Side-chain replacements in a minibinder for a Flavobacteriaceae response regulator

The target is a response regulator from Flavobacteriaceae, possibly a single domain of it.

Target sequence: MLIDDNKIDLFVNQRIIEKYNPEVKTRVFNNGNSALSFLKLLDLKETIESETIPSVILLDINMPEMSGFNFFKEFKQLSTLLKNKIEVYILSSSTSPDDVRKAQNESLCAGYITKPLTVDKLKSLLDKSVNMIQDEPFKKIV

Starting binder sequence: PPYPGMPGMTDEETAYFYRRMTEYLREFPDDGEELTDEEIEAEVEELYEDFQAWLREQEAAAQ

In silico complex, binder last:
């Protein structure tokens, strides 16, 4: 799942992911509220086996209506079963130490990735997470 | 700029689109062939058309 108000970034990042793995389906949202509404709907269905549940969320923190950190406040309210299936990574153009520190302090944030999203950054995210690593440490990908 | 402005985009958005699509095209070269500046410009124009179609699909899905 991609959450970013920049439609150019949504378009190109979706294409990068599809080139990297054509079997991965990507769902895009241009604001956090729409993404949360979708996740809340999945939570209400009480289905654990839904293929529509994203395994990874790439979240932009620089959104005008909802900061990416406010997304985590709402995400925290979802059921534990749903949250345990989803890793949320911040994808941002900000290199601010304050933003990275906020992300590290967010218990539901799995990592921080700087824009632009590249194949190398995507490999670092997906290959390490898929290699049977339990409780992974916070990832900062530059 | 050596290419025409893209409808519905500012000069800054157009420059960003061109730069980002060029980076994308160079990351995924067909058969390891390097694209000329002319080939990149043509591919970016095709990507712009794809982007506009993609935007219409996203707007329809938001209904």
């Amino acid at each position: 799942m991609l959450i970013d108000d920049n439609k150019i970034d949504l378009f190109v990042n979706q294409r990068i992911i599809e080139k990297y793995n054509p079997e991965v389906k990507t769902r895009v949202f241009n604001n956090g509220n729409s993404a949360l509404s979708f996740l809340k709907l999945l939570d209400l269905k009480e289905t654990i086996e839904s293929e529509t549940i994203p395994s990874v969320i790439l979240l932009d923190i620089n959104m005008p209506e909802m900061s990416g950190f406010n997304f985590f406040k709402e995400f925290k309210q979802l059921s534990t079963l749903l949250k345990n299936k989803i890793e949320v990574y911040i994808l941002s153009s900000s290199t601010s130490p304050d933003d990275v520190r906020k992300a590290q302090n967010e218990s539901l944030c799995a990592g921080y990735i700087t824009k632009p999203l590249t194949v190398d950054k995507l490999k670092s995210l997906l290959d390490k997470s898929v290699n049977m690593i339990q409780d992974e440490p916070f990832k900062k990908i530059v | 700029p050596p290419y025409p402005g893209m409808p519905g985009m500012t000069d800054e958005e157009t420059a960003y689109f061109y730069r980002r699509m060029t980076e994308y095209l160079r990351e995924f070269p067909d058969d390891g062939e390097e694209l000329t500046d002319e080939e990149i410009e043509a591919e970016v124009e095709e990507l712009y058309e794809d982007f506009q179609a993609w935007l219409r699909e996203q707007e329809a899905a938001a209904q």

All structures and binding effects described here are computed, and only experiments could confirm them.

1. Problem: How does the starting binder fare with F28→S in a loop and F51→P in helix 2? Solution: The predicted loss is large, and the starting design remains the current lead. Binder F28 rests against target I16, K19 and V119, and binder F51 against target K7, I8 and F11. The candidate cannot be placed reliably on the target. Both rings are gone, and proline, which lacks a backbone amide hydrogen, probably also disturbs the helix.

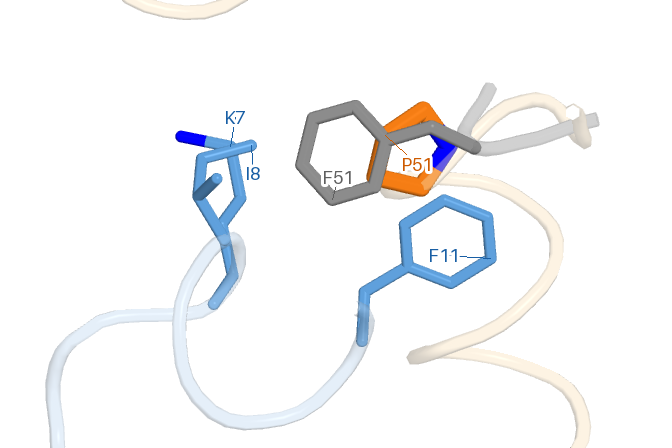
F51→P is shown with the old side chain in gray, the new one in orange and target K7, I8 and F11 in blue. In every panel, a dashed line is a polar contact in that particular model; the description keeps to bonds found in a majority of the models.

2. Problem: What follows from Y16→K in helix 1, with L47→E and L55→Q in helix 2? Solution: This candidate is a poorer predicted binder and is dropped. The lysine trades tyrosine's hydrogen bond to target D9 for a salt bridge, the glutamate pairs with target R15 where leucine packed, and the glutamine only grazes target K7. Binder Y24 also loses target V12. The new charge pairs, likely exposed to water, may not repay the lost nonpolar packing.

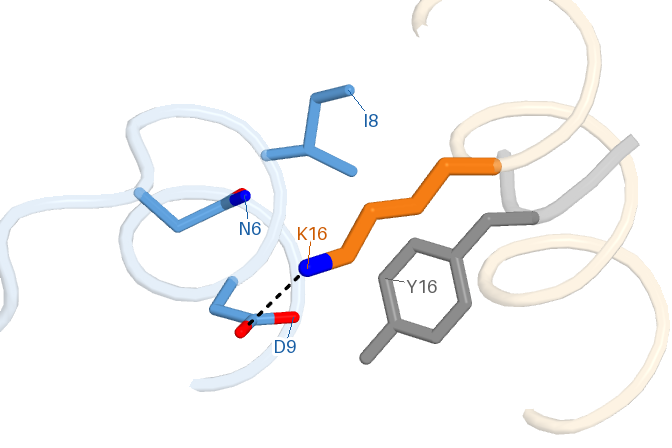
Y16→K is shown beside target N6, I8 and D9.

3. Problem: What is the effect of R20→M and E23→L in helix 1, together with F51→Y? Solution: Predicted binding is about the same, so the current lead stays. Methionine gives up arginine's hydrogen bond to the target L117 backbone and most of its packing, while leucine settles against target P116. Tyrosine keeps the contacts with target K7, I8 and F11, but binder E27 lets go of target T118 and V119. Gains and losses may cancel.

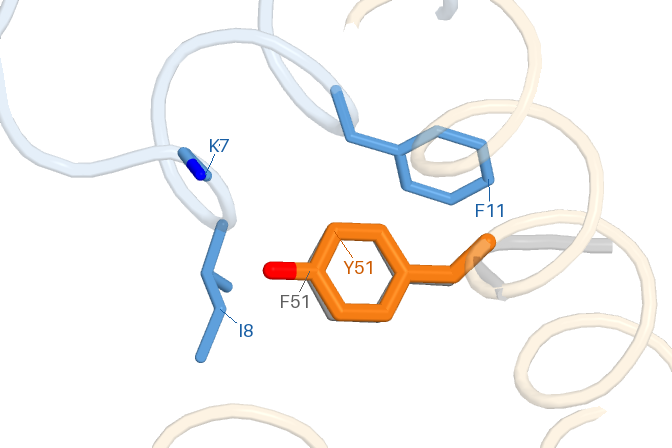
F51→Y appears with target K7, I8 and F11.

4. Problem: How does the complex respond to Y24→F in helix 1 and F28→D in the loop? Solution: Its predicted stability hardly changes, and neither replacement is kept. Binder F24 holds target V12, R15 and I16 but loses K19. The aspartate abandons the old ring's packing and just brushes target K19. A ring at position 28 thus seems dispensable here, which points to proline as the likelier trouble in candidate 1.

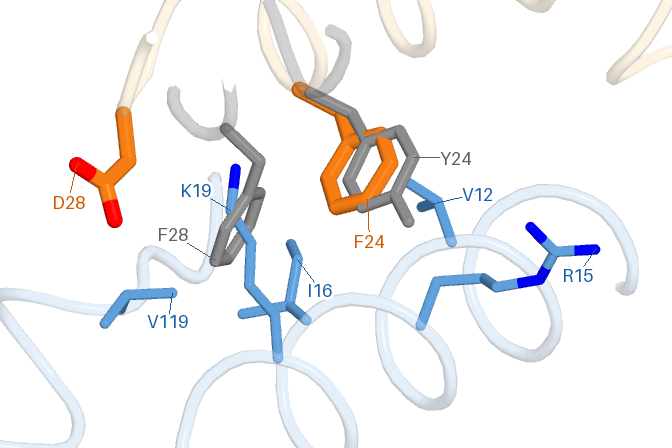
Y24→F and F28→D are drawn with target V12, R15, I16, K19 and V119.

5. Problem: What happens with R20→V and L47→F, one in each helix? Solution: The pair is predicted to destabilize the complex and is set aside. Valine touches target I8 and V12 but misses target P116 and the L117 backbone, both within arginine's reach. Phenylalanine lies against target R15 as leucine did, while binder Y24 loses that residue and binder E27 loses target V119. Since candidate 3 tolerates losing the arginine, valine's weak helix preference or crowding by the new ring may be responsible.

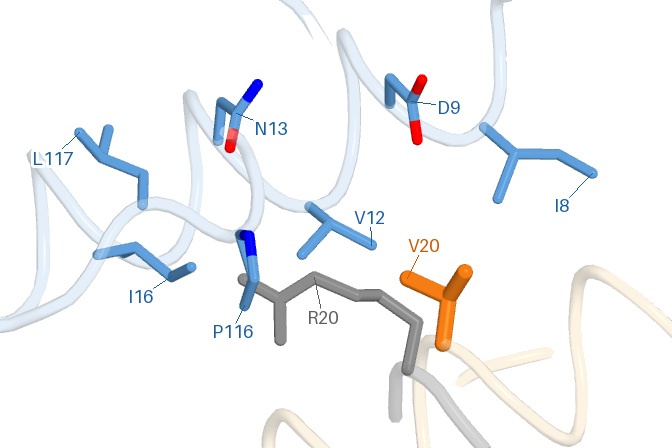
R20→V is shown with nearby target residues, including I8, V12, P116 and L117.

6. Problem: Where do R20→Q, F28→Y and the helix 2 replacement D50→E leave the binder? Solution: Predicted binding stays roughly level, and the current lead is retained. Glutamine makes only a glancing contact with target I8. Tyrosine forms a hydrogen bond to the target V119 backbone, while binder E27 loses its own. Glutamate preserves the salt bridge to target R15 but not the packing against target F11. The new hydrogen bond looks more like an exchange than an addition.

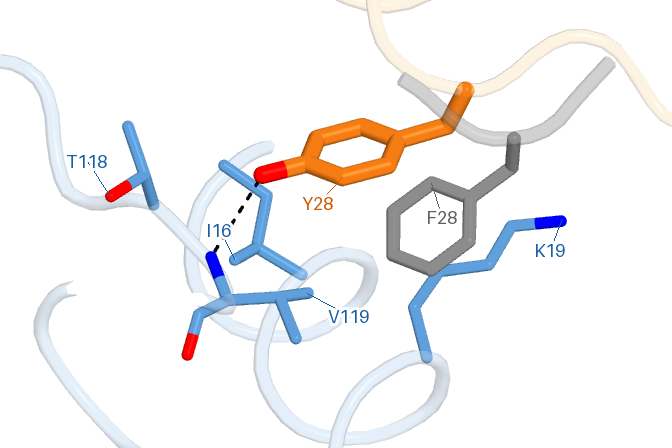
F28→Y appears alongside target I16, K19, T118 and V119.

7. Problem: What do F17→L, E23→I and E27→M, all in helix 1, do together? Solution: They bring a predicted loss and are discarded. Leucine keeps target I8 but loses target F11, and isoleucine finds no lasting partner. Methionine lies against target I16 and T118, without glutamate's hydrogen bond to the target V119 backbone. Binder Y24 also loses target V12. Other candidates tolerate losing the E27 bond, so thinner packing around target F11 and V12 is the more plausible cause.

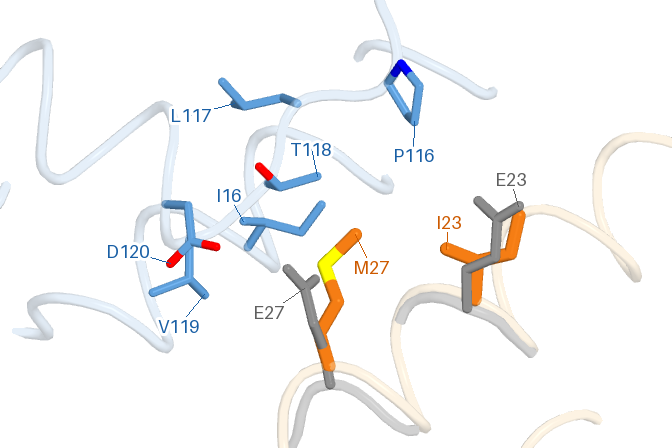
E27→M and E23→I are shown with target I16 and the stretch from P116 to D120.

8. Problem: How does a candidate with Y16→Q and Y24→F compare with the current lead? Solution: It is a far poorer predicted binder and goes no further. In the current lead, Y16 covers target I8 and hydrogen-bonds to target D9, while Y24 spans target V12, R15, I16 and K19. No dependable arrangement emerges for the new complex. Because candidate 4 tolerates Y24→F, suspicion falls on the loss of Y16, or on the combination.

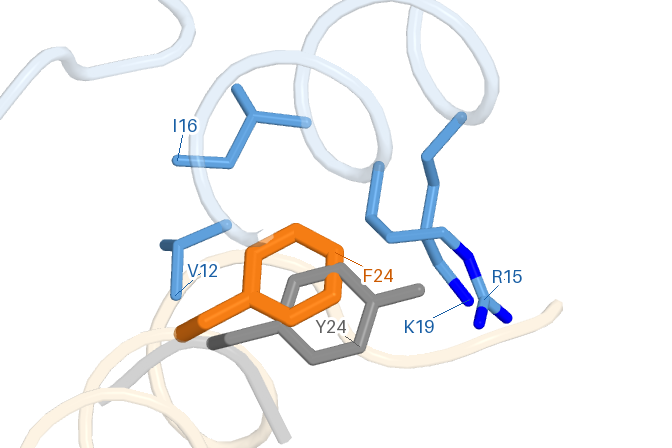
Y24→F is drawn beside target V12, R15, I16 and K19.

9. Problem: What comes of placing two tyrosines in helix 1 through F17→Y and R20→Y? Solution: They are predicted to destabilize the complex greatly, and both are rejected. Binder F17 normally sits against target I8 and F11, and binder R20 reaches target V12, P116 and L117. The candidate's placement is too uncertain to reveal new contacts. A hydroxyl in a nonpolar spot or a rigid ring in place of flexible arginine could each interfere.

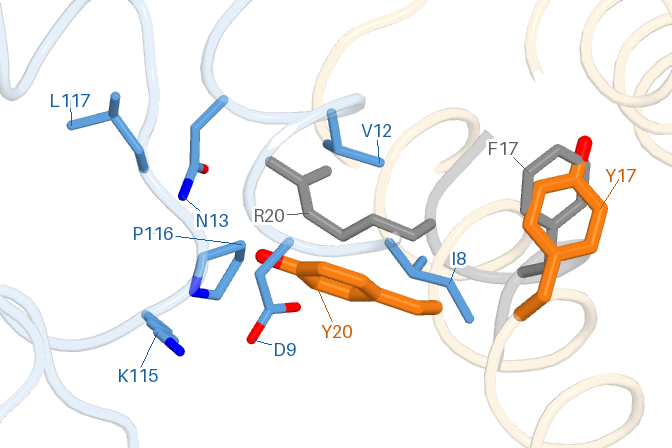
R20→Y and F17→Y appear with target residues including I8, D9, V12, P116 and L117.

10. Problem: What results when M21→G in helix 1 accompanies F28→Y? Solution: There is no clear predicted change, so the current lead stands. Glycine removes methionine's packing against target F11 and V12. Tyrosine keeps target I16, K19 and V119 and again takes over the hydrogen bond to the V119 backbone from binder E27. Binder R20 gains a hydrogen bond to target N13. These additions may offset the missing side chain.

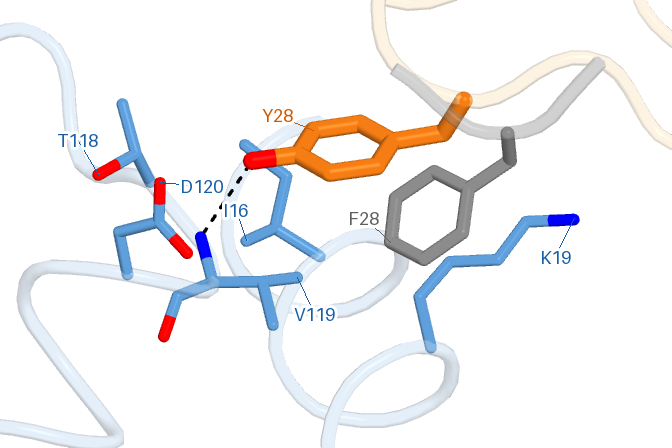
F28→Y is shown with target I16, K19, T118, V119 and D120.

11. Problem: How do Y16→I and the helix 2 replacements W54→F and Q58→W turn out? Solution: The result is a predicted loss, and none is adopted. Binder W58 spreads over target K7, L10, V28, F29 and N30, far more than glutamine reached. However, binder F54 lacks tryptophan's hydrogen bond to target Q14, and binder I16 loses target D9 and scarcely meets I8. The added surface apparently cannot make up for two residues that combined packing with hydrogen bonding.

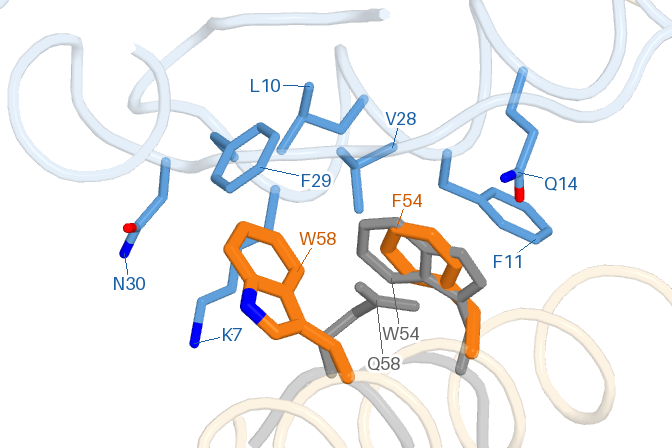
W54→F and Q58→W are drawn with target K7, L10, F11, Q14, V28, F29 and N30.

12. Problem: What is the outcome of E13→M and E23→D in helix 1? Solution: Predicted binding is essentially unchanged, and the candidate is not taken up. Methionine only skims target I8, as glutamate did, and the shorter aspartate loses a faint contact with target P116. Binder E27 also releases target V119. Both replaced residues lie at the rim of the interface, which may explain the indifference.

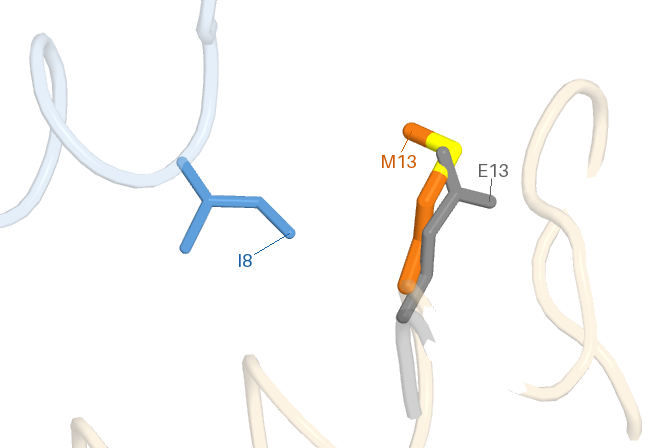
E13→M appears next to target I8.

13. Problem: How does the binder fare with the loop replacements P4→E and F28→Y? Solution: This is a predicted gain, and the candidate becomes the current lead. Position 4 has no persistent target contact before or after. Tyrosine retains the packing against target I16, K19 and V119 and hydrogen-bonds to the V119 backbone, while binder E27 disengages. The tyrosine may offer a benefit that other replacements mask in candidates 6 and 10, but an indirect contribution from E4 is also possible.

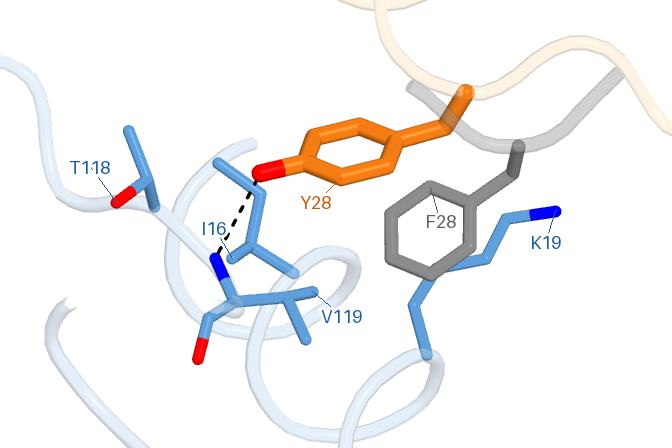
F28→Y is drawn among target I16, K19, T118 and V119.

14. Problem: With E4 and Y28 in place, what do P7→R in a loop and E23→M do? Solution: They are predicted to stabilize the complex, and both join the current lead. Methionine packs against target P116, where glutamate had no stable contact, and binder D50 picks up target F11. Position 7 stays clear of the target. A flexible nonpolar chain plausibly suits the proline ring, although leucine makes the same contact in candidate 3 without a net gain, and R7 may share the credit.

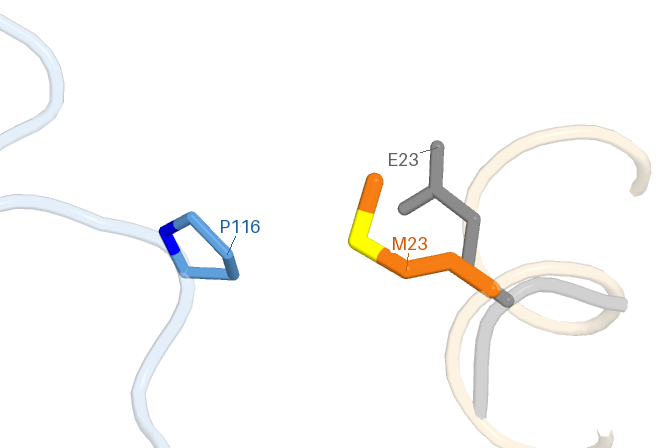
E23→M is shown beside target P116.

15. Problem: What follows from G5→Y in a loop, combined with Y24→F and D50→E? Solution: The candidate is a poorer predicted binder, leaving the current lead in place. Binder Y5 makes no lasting contact. Binder F24 loses target V12, and binder Y28 slips off target I16. Glutamate forms a salt bridge with target R15 but gives up target F11. Looser packing along the target helix is a reasonable explanation.

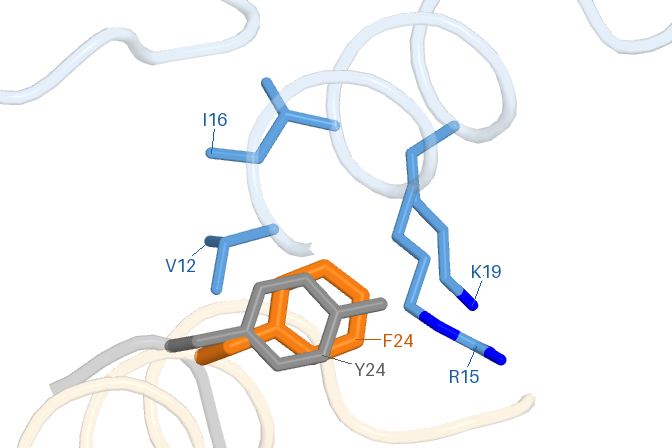
Y24→F appears with target V12, R15, I16 and K19.

16. Problem: What is the effect of the loop replacements P1→S and G5→Y, with Y18→K in helix 1? Solution: The candidate is a better predicted binder and takes over as the current lead. None of these positions holds a steady contact with the target before or after, so the contacts do not explain the gain.

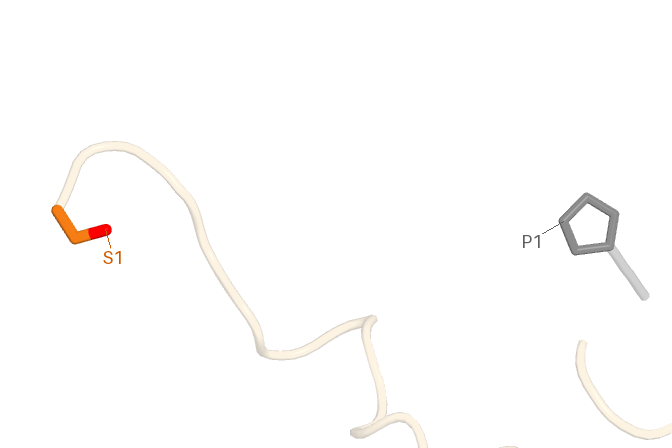
P1→S is shown with the old binder laid onto the new pose and no target residue near enough to draw.

17. Problem: How does the current lead respond to E13→Q and D50→E? Solution: Predicted binding is much the same, and neither is carried forward. Glutamine, like glutamate, only grazes target I8. Binder E50 keeps the salt bridge to target R15 while losing target F11. As in candidate 6, either acidic side chain seems adequate opposite the arginine.

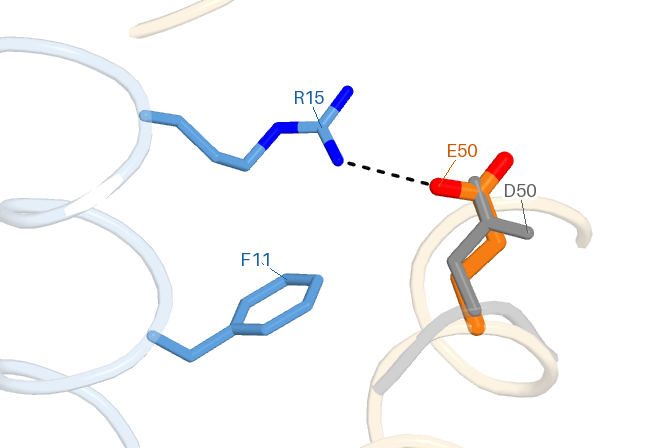
D50→E is drawn with target F11 and R15.

18. Problem: What happens with T22→S and Y24→F in helix 1? Solution: A predicted loss follows, and the current lead is kept. Position 22 does not engage the target in either form. Binder F24 retains target R15, I16 and K19 but loses V12, and binder W54 loses target V28. The tyrosine hydroxyl may help seat the ring, though this seems to depend on context, since F24 keeps target V12 in candidate 4, where predicted binding holds.

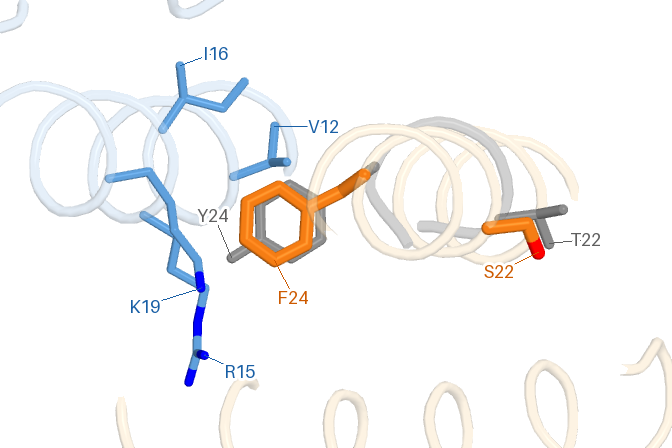
Y24→F and T22→S are shown with target V12, R15, I16 and K19.

The best design overall is candidate 16, which carries P1→S, P4→E, G5→Y, P7→R, Y18→K, E23→M and F28→Y. It is a far better predicted binder than the starting design, and its interface is modelled with confidence.

Final binder sequence: SPYEYMRGMTDEETAYFKRRMTMYLREYPDDGEELTDEEIEAEVEELYEDFQAWLREQEAAAQ

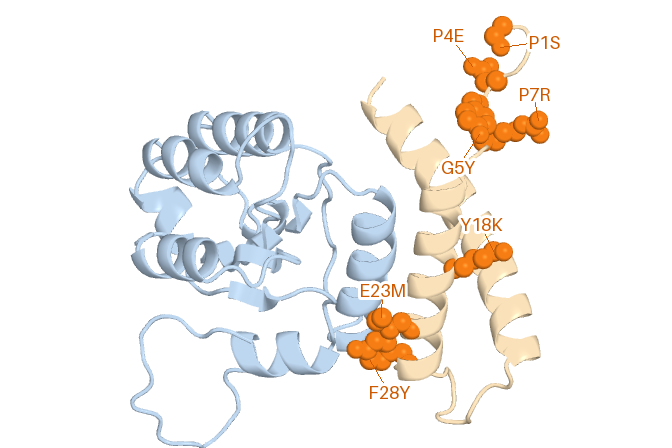
The whole final complex is shown with the target in pale blue, the binder in pale orange and the side chains that differ from the start as orange spheres.

The predictions favor a binder that covers the target helix from K7 to K19 with aromatic side chains. Binder F17 and F51 lie against target I8 and F11, while binder Y16 and W54 combine packing with hydrogen bonds to target D9 and Q14, respectively. Tyrosine is the safer choice at binder position 24, and every candidate in which this position is seen to lose target V12 shows a predicted loss. At the edges, the predictions favor tyrosine at position 28 for the target V119 backbone, methionine at 23 for target P116, and either acid at 50 for target R15. These preferences are inferred from combined replacements, and part of the predicted gain arises away from the interface.

The predictions argue against proline within helix 2, replacing binder Y16 or F17, and putting valine or tyrosine at position 20, where flexible methionine and glutamine appear tolerated. They also discourage giving up established aromatic packing for extra salt bridges or a wider contact surface.